# An antibody Fv against an HMA domain

The binder, an antibody Fv, covers a helix, the neighbouring strands and their connecting loops on an HMA domain-containing protein. The structures are computed, and each effect described rests on a model's assessment of the interface, not on measurement.

Target sequence: MQNTLNLSVTGMHCGSCVRRVTTALEAVPGVQVQSVEVGLAHVAFDPDKATPQEIAASINRIGFQASIQ

Starting design: VH: EVQLQQSGAELVRAGSSVKMSCKASGYTFTLFSINWVKQRPGQGLEWIGYIRPIDGITKYNEKFKGKTTLTVDKSSSTAYMQLRSLTSEDSAVYFCARYLPGSKTLIFGYWGQGTTLTVSS VL: DISMTQGTSSLSARLGDRVTISCRASQDIDGILNWYQQKPDGTVSLLIYYSDKLRSGVPSRFSGSGSGTDYSLTISTLEQEDIATYFCQQTESTTYTFGGGTKLEIK

Backbone model:
């Protein structure tokens, strides 16, 4: 059972930024990254393992600002 | 299938403005940015900028600030590029492009067919 | 901005030849390098991304290599349909830049 989440991410403008955000999201248990690109992230997640707030926090911890859409 | 259908060729006079379109289909328009690229005859490719359809935020190559305005219409899944104060230097083929997903970096995976702009004096 | 230099603007080779097209970045781009093919009719398509990953559907005779500032695209056995102009692109930085292109012709 998986939900989807779309995040708007400020400060993510380049290919190395996209790589860093993708890596951070992949490290969250229960999260599967579907796409990350300039300022936008789309994930699937198991709601028993992760919350939208925790997913956003993983991006914020590496220096970006994520907003749940 | 992802498709980017661009508007037809334009012939315009120097000093005027032009607005061209890139209609997207086969995916959720608001989830992916649209990039624009310029190719002058016999020249390479120059990145112009992108627009994020979900919120309209743009990033421009500094070279094109003041010349170019990028907009979207979410209801028609269409991105627009307007060029102002046209000169012969603006005669080119213009492409729209979308990123390839799942690649861990930024890659122009889908390209429109291009719109040819000819600016006459 | 990171400038991208393709040292050869035009290249002629025979069918069946091994062809290598080079691309050099003005600074380290950490493998964030894409290759595009533009056919004579003007259509542009992705061949290789992230330096050495082949786009699905692209023939296996195409390969990419390189790291740091130096990258290359190789066609192991040149075919008639490979007549095109090849562009490298970096997206490592916030201003994306392309090489000047290498036009490949068959002699």
């Amino acid at each position: 059972m998986q939900n989807t989440l779309n995040l708007s991410v400020t400060g993510m403008h380049c290919g190395s930024c996209v790589r860093r955000v993708t890596t951070a999201l992949e490290a969250v248990p229960g999260v599967q990254v579907q796409s990350v690109e300039v300022g936008l992230a789309h994930v699937a997640f198991d709601p028993d393992k992760a919350t939208p707030q925790e997913i956003a926090a993983s991006i914020n911890r590496i220096g970006f600002q994520a907003s749940i859409q | 299938e992802v498709q980017l259908q661009q508007s037809g060729a334009e012939l315009v006079r120097a000093g005027s403005s032009v607005k061209m379109s890139c209609k997207a289909s086969g995916y959720t328009f608001t989830l992916f940015s649209i990039n624009w690229v310029k190719q002058r005859p016999g020249q390479g490719l120059e990145w112009i900028g992108y627009i994020r359809p979900i919120d309209g935020i743009t990033k421009y190559n500094e070279k094109f600030k003041g010349k170019t305005t990028l907009t979207v219409d979410k209801s028609s899944s269409t991105a627009y590029m307007q060029l102002r104060s046209l000169t012969s230097e603006d005669s080119a083929v213009y492409f729209c492009a979308r990123y390839l997903p799942g690649s861990k970096t930024l890659i122009f995976g889908y390209w429109g067919q291009g719109t040819t702009l000819t600016v006459s004096s | 901005d990171i400038s991208m230099t393709q040292g050869t603007s035009s290249l002629s080779a025979r069918l069946g030849d091994r062809v290598t097209i080079s691309c050099r970045a003005s600074q380290d781009i950490d493998g964030i390098l894409n290759w595009y093919q533009q056919k004579p009719d003007g259509t542009v398509s992705l061949l290789i991304y992230y330096s050495d990953k082949l786009r699905s559907g692209v023939p296996s005779r195409f390969s990419g290599s390189g790291s740091g500032t130096d990258y290359s695209l190789t066609i192991s056995t040149l075919e008639q349909e490979d007549i095109a102009t090849y562009f490298c692109q970096q997206t490592e930085s916030t201003t994306y830049t392309f090489g000047g292109g290498t036009k490949l012709e068959i002699k």

Binder residues carry H: or L: for the heavy or light chain, and unprefixed residues are the target's. Numbering is sequential along each chain. Each candidate is made from and compared with the working design, the best so far.

## The rim of the site and the CDR3 loops

Problem 1. H:L31 in CDR-H1 rests against H42, and L:Y50 in CDR-L2 hydrogen-bonds to R19. Should H:L31->G + L:Y50->W be avoided?

Solution. No, it boosts predicted binding, and this candidate becomes the working design. The glycine backbone hydrogen-bonds to S35, and the tryptophan lies against R19. The binder shifts, losing some contacts with V38 and the R19 backbone but gaining hydrogen bonds from H:G102 to Q34 and H:S103 to E26. A broad aromatic ring plausibly suits arginine, though neither mutation is tested alone here.

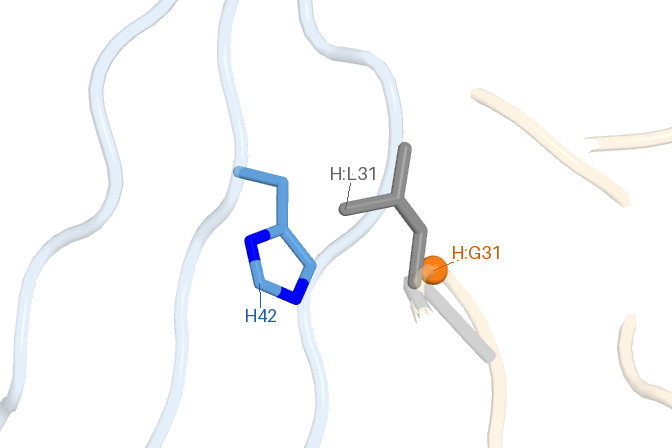
H:L31->G beside H42, with the old binder laid onto the new pose, the old side chain gray, the new one orange and the target residue blue. The close-ups each come from a single predicted structure, whose polar contacts are dashed; the text counts only contacts that most of the models share.

Problem 2. In CDR-H3, H:Y99 leans on E37, and H:G102 shares a backbone hydrogen bond with Q34. After H:Y99->K + H:G102->N, does the binder bind more or less avidly?

Solution. Far less avidly, the prediction suggests. No reliable pose emerges, so the cause is uncertain: losing either aromatic packing or glycine's flexibility could matter.

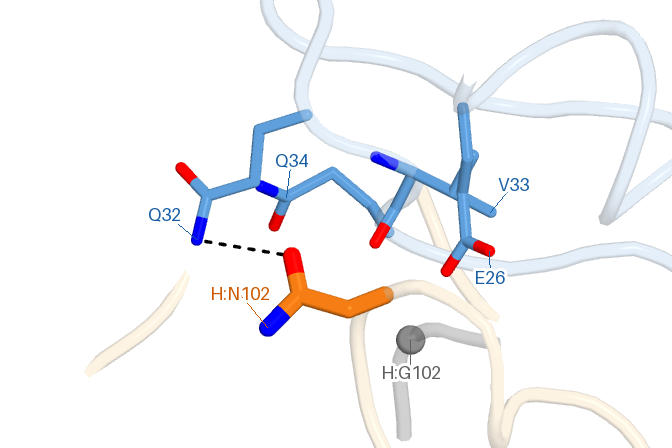
H:G102->N with target residues E26, Q32, V33 and Q34.

Problem 3. H:P101 in CDR-H3 grazes Q34. L:E92 in CDR-L3 touches C14 and hydrogen-bonds to G15 and S16, where the helix begins. Assuming H:P101->Y + L:E92->F were built, would it beat the working design?

Solution. Probably not; it is predicted to fall far short. The model cannot place the binder with confidence. Phenylalanine cannot replace glutamate's side-chain hydrogen bonds, and removing proline may also loosen CDR-H3.

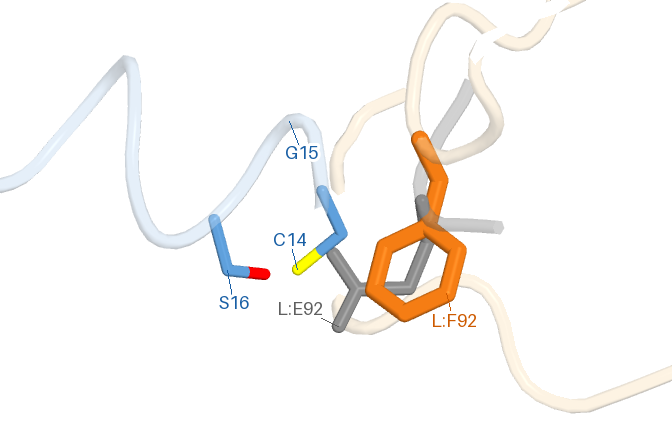
L:E92->F with C14, G15 and S16.

Problem 4. L:D30 in CDR-L1 sits against S16, and L:T94 in CDR-L3 brushes H13. If L:D30->S + L:T94->S were the only difference, would binding remain the same?

Solution. No, it is expected to increase, and both mutations join the working design. Each serine only skims the same target residue as its predecessor, so the contacts do not explain the gain.

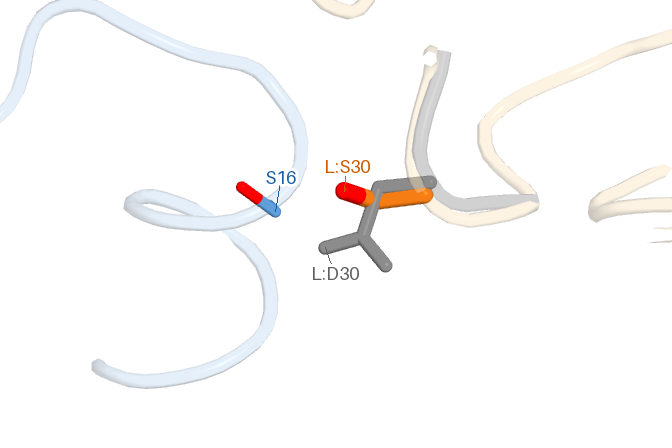
L:D30->S beside S16.

## Around E37 and the start of the helix

Problem 5. H:S33 in CDR-H1 hydrogen-bonds to E37 through both backbone and side chain, while H:G102 pairs with the Q34 backbone. Should H:S33->D + H:G102->S be avoided?

Solution. Yes, predicted binding drops sharply. There is no trustworthy pose to inspect, but aspartate probably repels E37, and serine may restrict the CDR-H3 backbone.

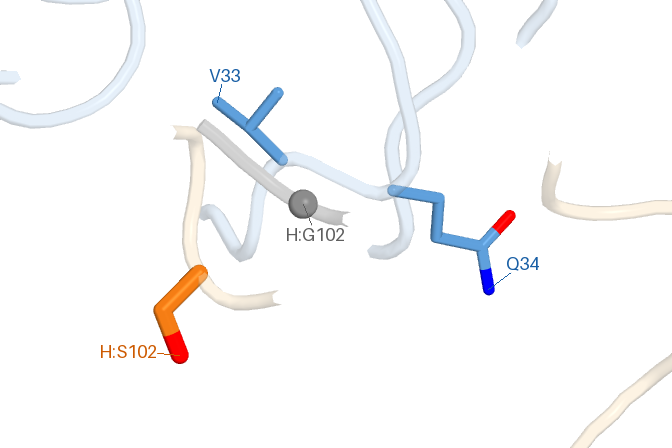
H:G102->S with V33 and Q34.

Problem 6. In CDR-H3, H:T105 nestles against V18 and V36, and H:L106 against V18. After H:T105->P + H:L106->F, is the target held more or less avidly?

Solution. Much less avidly, by the model's estimate. The binder's position becomes uncertain. Proline may distort the loop, or phenylalanine may be too bulky for this valine patch.

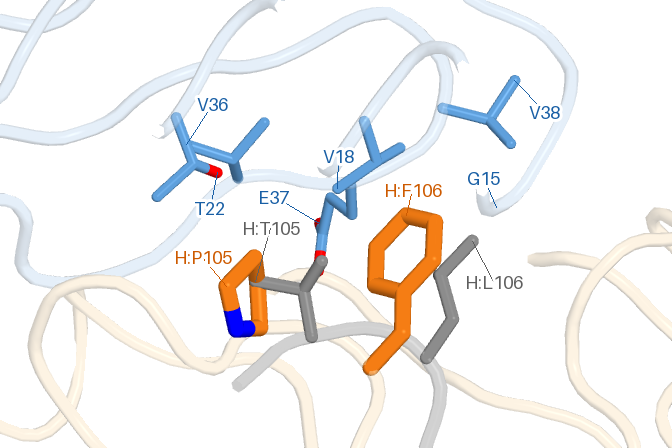
H:T105->P + H:L106->F with G15, V18, T22, V36, E37 and V38.

Problem 7. H:Y99 contacts E37, and L:E92 engages C14, G15 and S16. Would a candidate built with H:Y99->A + L:E92->G beat the working design?

Solution. Probably not; its computed binding is far weaker. No dependable pose results. The mutations strip away a packing ring and a hydrogen-bonding carboxylate, and either loss could be responsible.

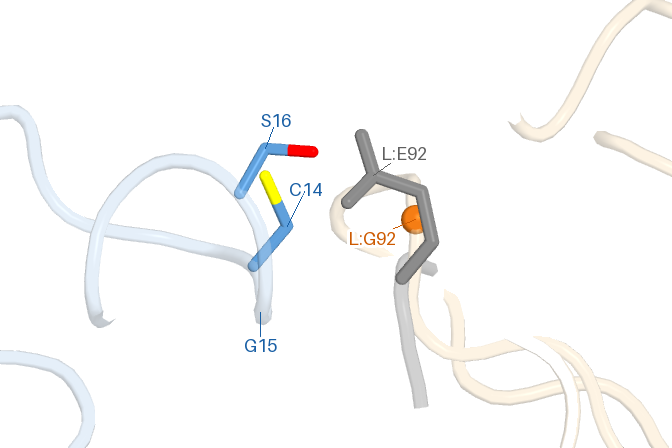
L:E92->G with C14, G15 and S16.

Problem 8. H:S33 hydrogen-bonds to E37, and H:L106 touches V18. If H:S33->T + H:L106->N were the only change, would binding stay the same?

Solution. No, it is predicted to decrease greatly. Threonine loses the hydrogen bonds to E37, and asparagine leaves V18, merely grazing G15. H:F32 and H:R52 also lose contacts. Threonine's extra methyl may crowd its site, while a polar amide is probably a poor partner for valine.

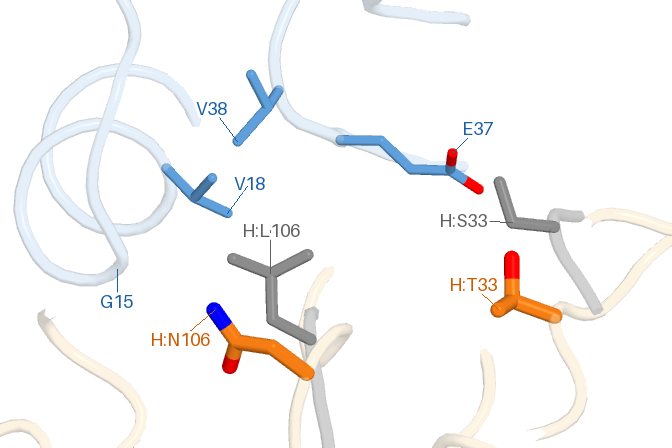
H:S33->T + H:L106->N with G15, V18, E37 and V38.

## The light-chain loops and CDR-H1

Problem 9. L:W50 lies against R19, and L:T91 in CDR-L3 bonds backbone to backbone with G15. Should L:W50->R + L:T91->V be avoided?

Solution. Yes, modelled binding falls steeply. Valine keeps the backbone bond, but the new arginine sits near the similarly charged R19. The pose shifts, gaining contact with H13 and losing the bond from H:G102 to Q34, among other changes. Repulsion is a plausible cause, though valine may contribute.

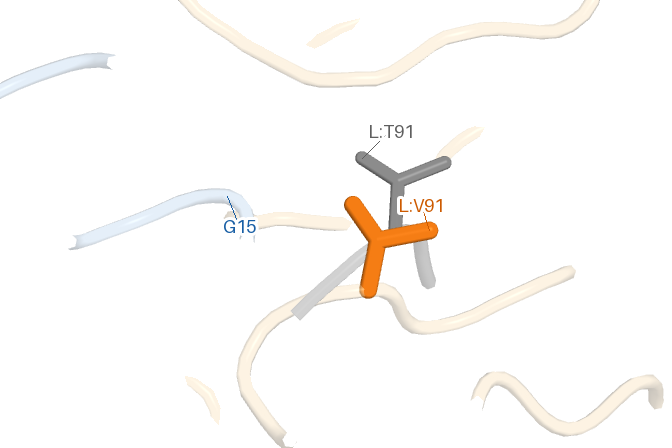
L:T91->V beside G15.

Problem 10. L:G31 in CDR-L1 has no consistent contact with the target. After L:G31->D, does the binder bind more or less avidly?

Solution. Less avidly, it seems from the prediction. Aspartate finds no lasting partner either, so the contacts offer no explanation. Glycine may help shape the loop.

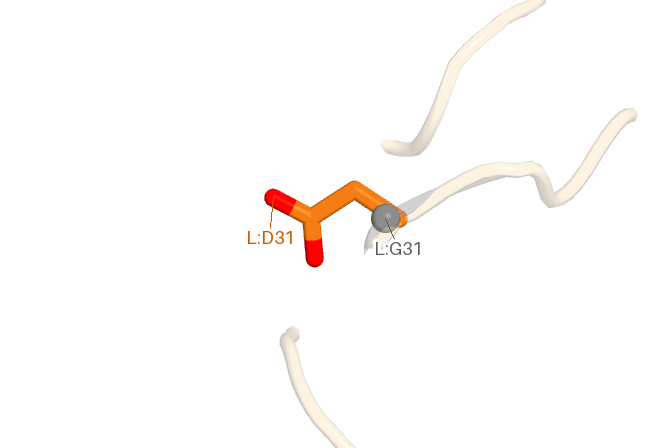
L:G31->D, with no target residue close enough to draw.

Problem 11. H:G31 now only brushes S35, E37 and H42. Assuming H:G31->L were built, restoring the starting residue, would it beat the working design?

Solution. Most likely, yes: predicted binding improves, and the mutation is kept. Leucine packs against Q34 and H42 while its backbone hydrogen-bonds to S35, probably covering strand surface that glycine leaves bare. This suggests that the first candidate's gain comes from L:Y50->W, although the background has since changed.

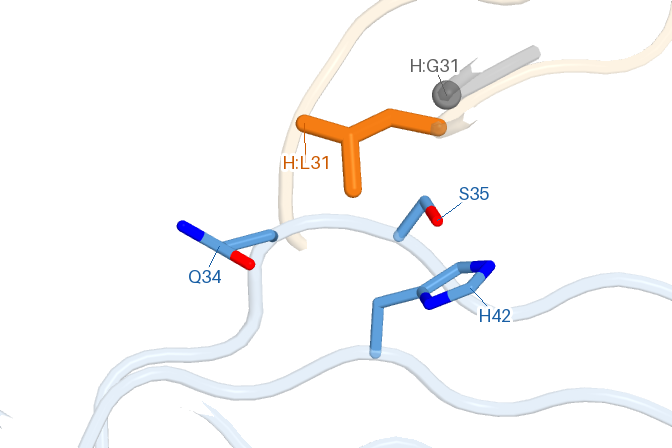
H:G31->L with Q34, S35 and H42.

Problem 12. L:T91 shares a backbone hydrogen bond with G15. If L:T91->Y were the only difference, would binding remain the same?

Solution. No, a large decrease is predicted. That bond survives, but neighbouring L:E92 loses its side-chain hydrogen bond to the G15 backbone. The bulky ring may disturb CDR-L3, a cost apparently not offset by L:K53 no longer lying near the like charge of R19.

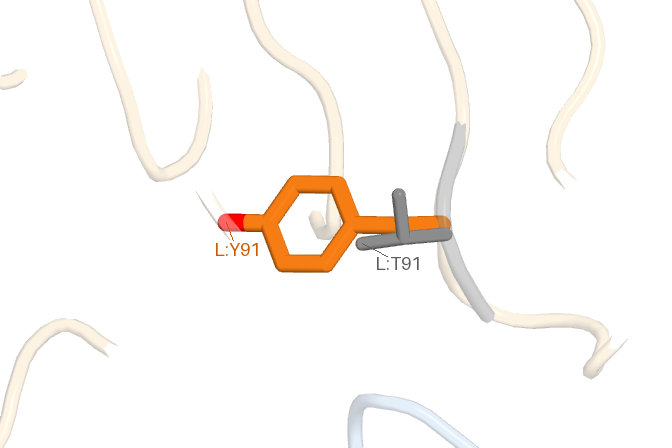
L:T91->Y, with no target residue near enough to show.

## The strand face and the helix tip

Problem 13. H:T30 in CDR-H1 just reaches H42, and H:G102 pairs with the Q34 backbone. Should H:T30->I + H:G102->N be avoided?

Solution. Yes, computed binding drops. Isoleucine makes no persistent contact, and asparagine gives up the Q34 bond for a faint touch on V33. H:K104 gains helix contacts, but H:S103 loses E26 and H:T105 loses V36. Glycine may be what lets CDR-H3 lie along the strand, although it is never replaced alone.

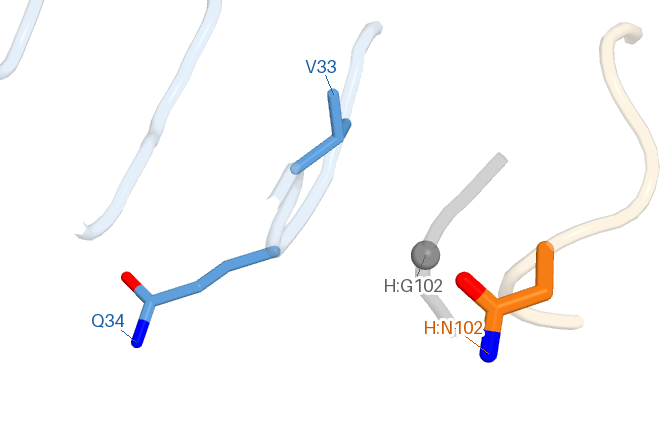
H:G102->N with V33 and Q34.

Problem 14. H:T30 lightly touches H42. After H:T30->Y, does the binder bind more or less avidly?

Solution. Apparently neither; predicted binding looks about the same, and the working design keeps threonine. Tyrosine does settle against H42, so extra packing from this position seems to add little.

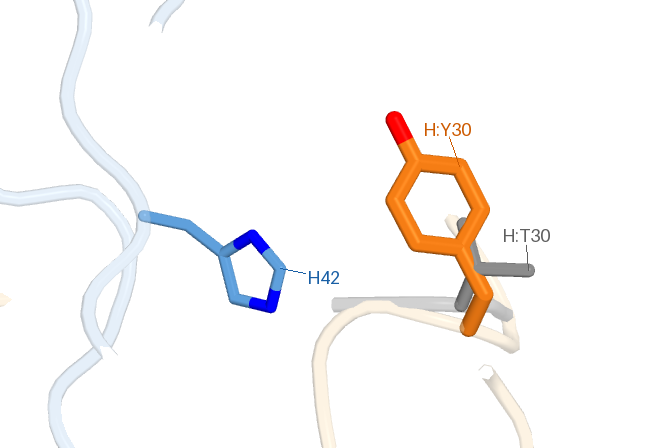
H:T30->Y beside H42.

Problem 15. L:E92 touches C14 and hydrogen-bonds to the G15 and S16 backbones and the S16 side chain. Would a candidate carrying only L:E92->L beat the working design?

Solution. Probably not; it is expected to bind far more weakly. The model finds no convincing pose. Glutamate likely caps the exposed backbone NH groups at the start of the helix, which leucine cannot do. The same reasoning fits the candidates carrying phenylalanine or glycine here.

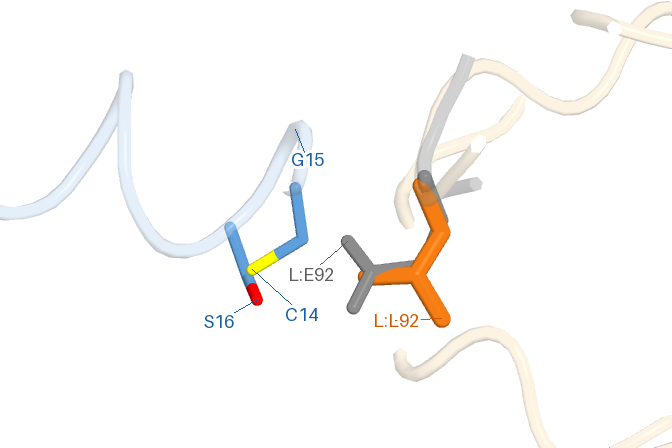
L:E92->L with C14, G15 and S16, the variant laid onto the earlier design's pose.

Problem 16. H:S33 holds E37 through its backbone and hydroxyl. With H:S33->D as the sole difference, would binding remain the same?

Solution. No, modelled binding decreases sharply. The backbone bond persists, but the side-chain bond is gone and aspartate presses against E37. Trading a hydrogen-bond donor for a repelling charge probably explains the loss. The threonine candidate hints that size matters too.

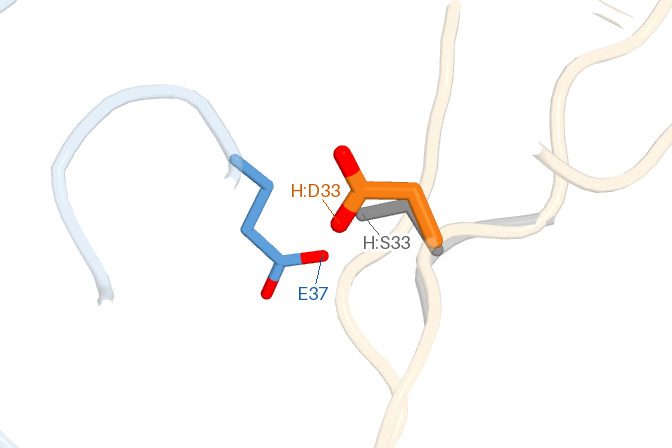
H:S33->D beside E37.

## The interface as a whole

The best design is the candidate from Problem 11. It differs from the start by L:D30->S + L:Y50->W + L:T94->S and is predicted to bind far better, with moderate confidence in the modelled interface.

Final design: VH: EVQLQQSGAELVRAGSSVKMSCKASGYTFTLFSINWVKQRPGQGLEWIGYIRPIDGITKYNEKFKGKTTLTVDKSSSTAYMQLRSLTSEDSAVYFCARYLPGSKTLIFGYWGQGTTLTVSS VL: DISMTQGTSSLSARLGDRVTISCRASQDISGILNWYQQKPDGTVSLLIYWSDKLRSGVPSRFSGSGSGTDYSLTISTLEQEDIATYFCQQTESSTYTFGGGTKLEIK

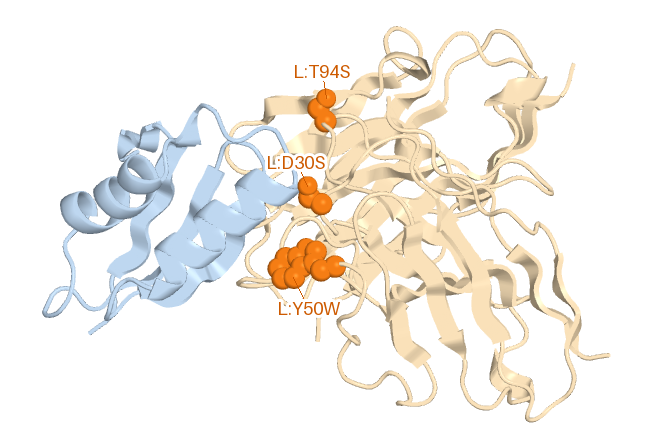
The whole final complex, with the target pale blue, the binder pale orange and side chains that differ from the start as orange spheres.

At the helix, the predictions favor glutamate at L:92 to hydrogen-bond with G15 and S16, a compact threonine beside it at L:91, and probably tryptophan at L:50 against R19. Serines at L:30 and L:94 are favored as a pair.

On the strands, they favor a small hydrogen-bond donor, serine, at H:33 facing E37, and leucine at H:31 covering Q34 and H42. Paired mutations more tentatively support an aromatic ring at H:99, glycine at H:102, and threonine and leucine at H:105 and H:106 against V18.

They argue against an acid facing E37, a nonpolar residue at L:92, a bulky ring at L:91, aspartate in place of L:G31 and, less certainly, a positive charge at L:50 facing R19.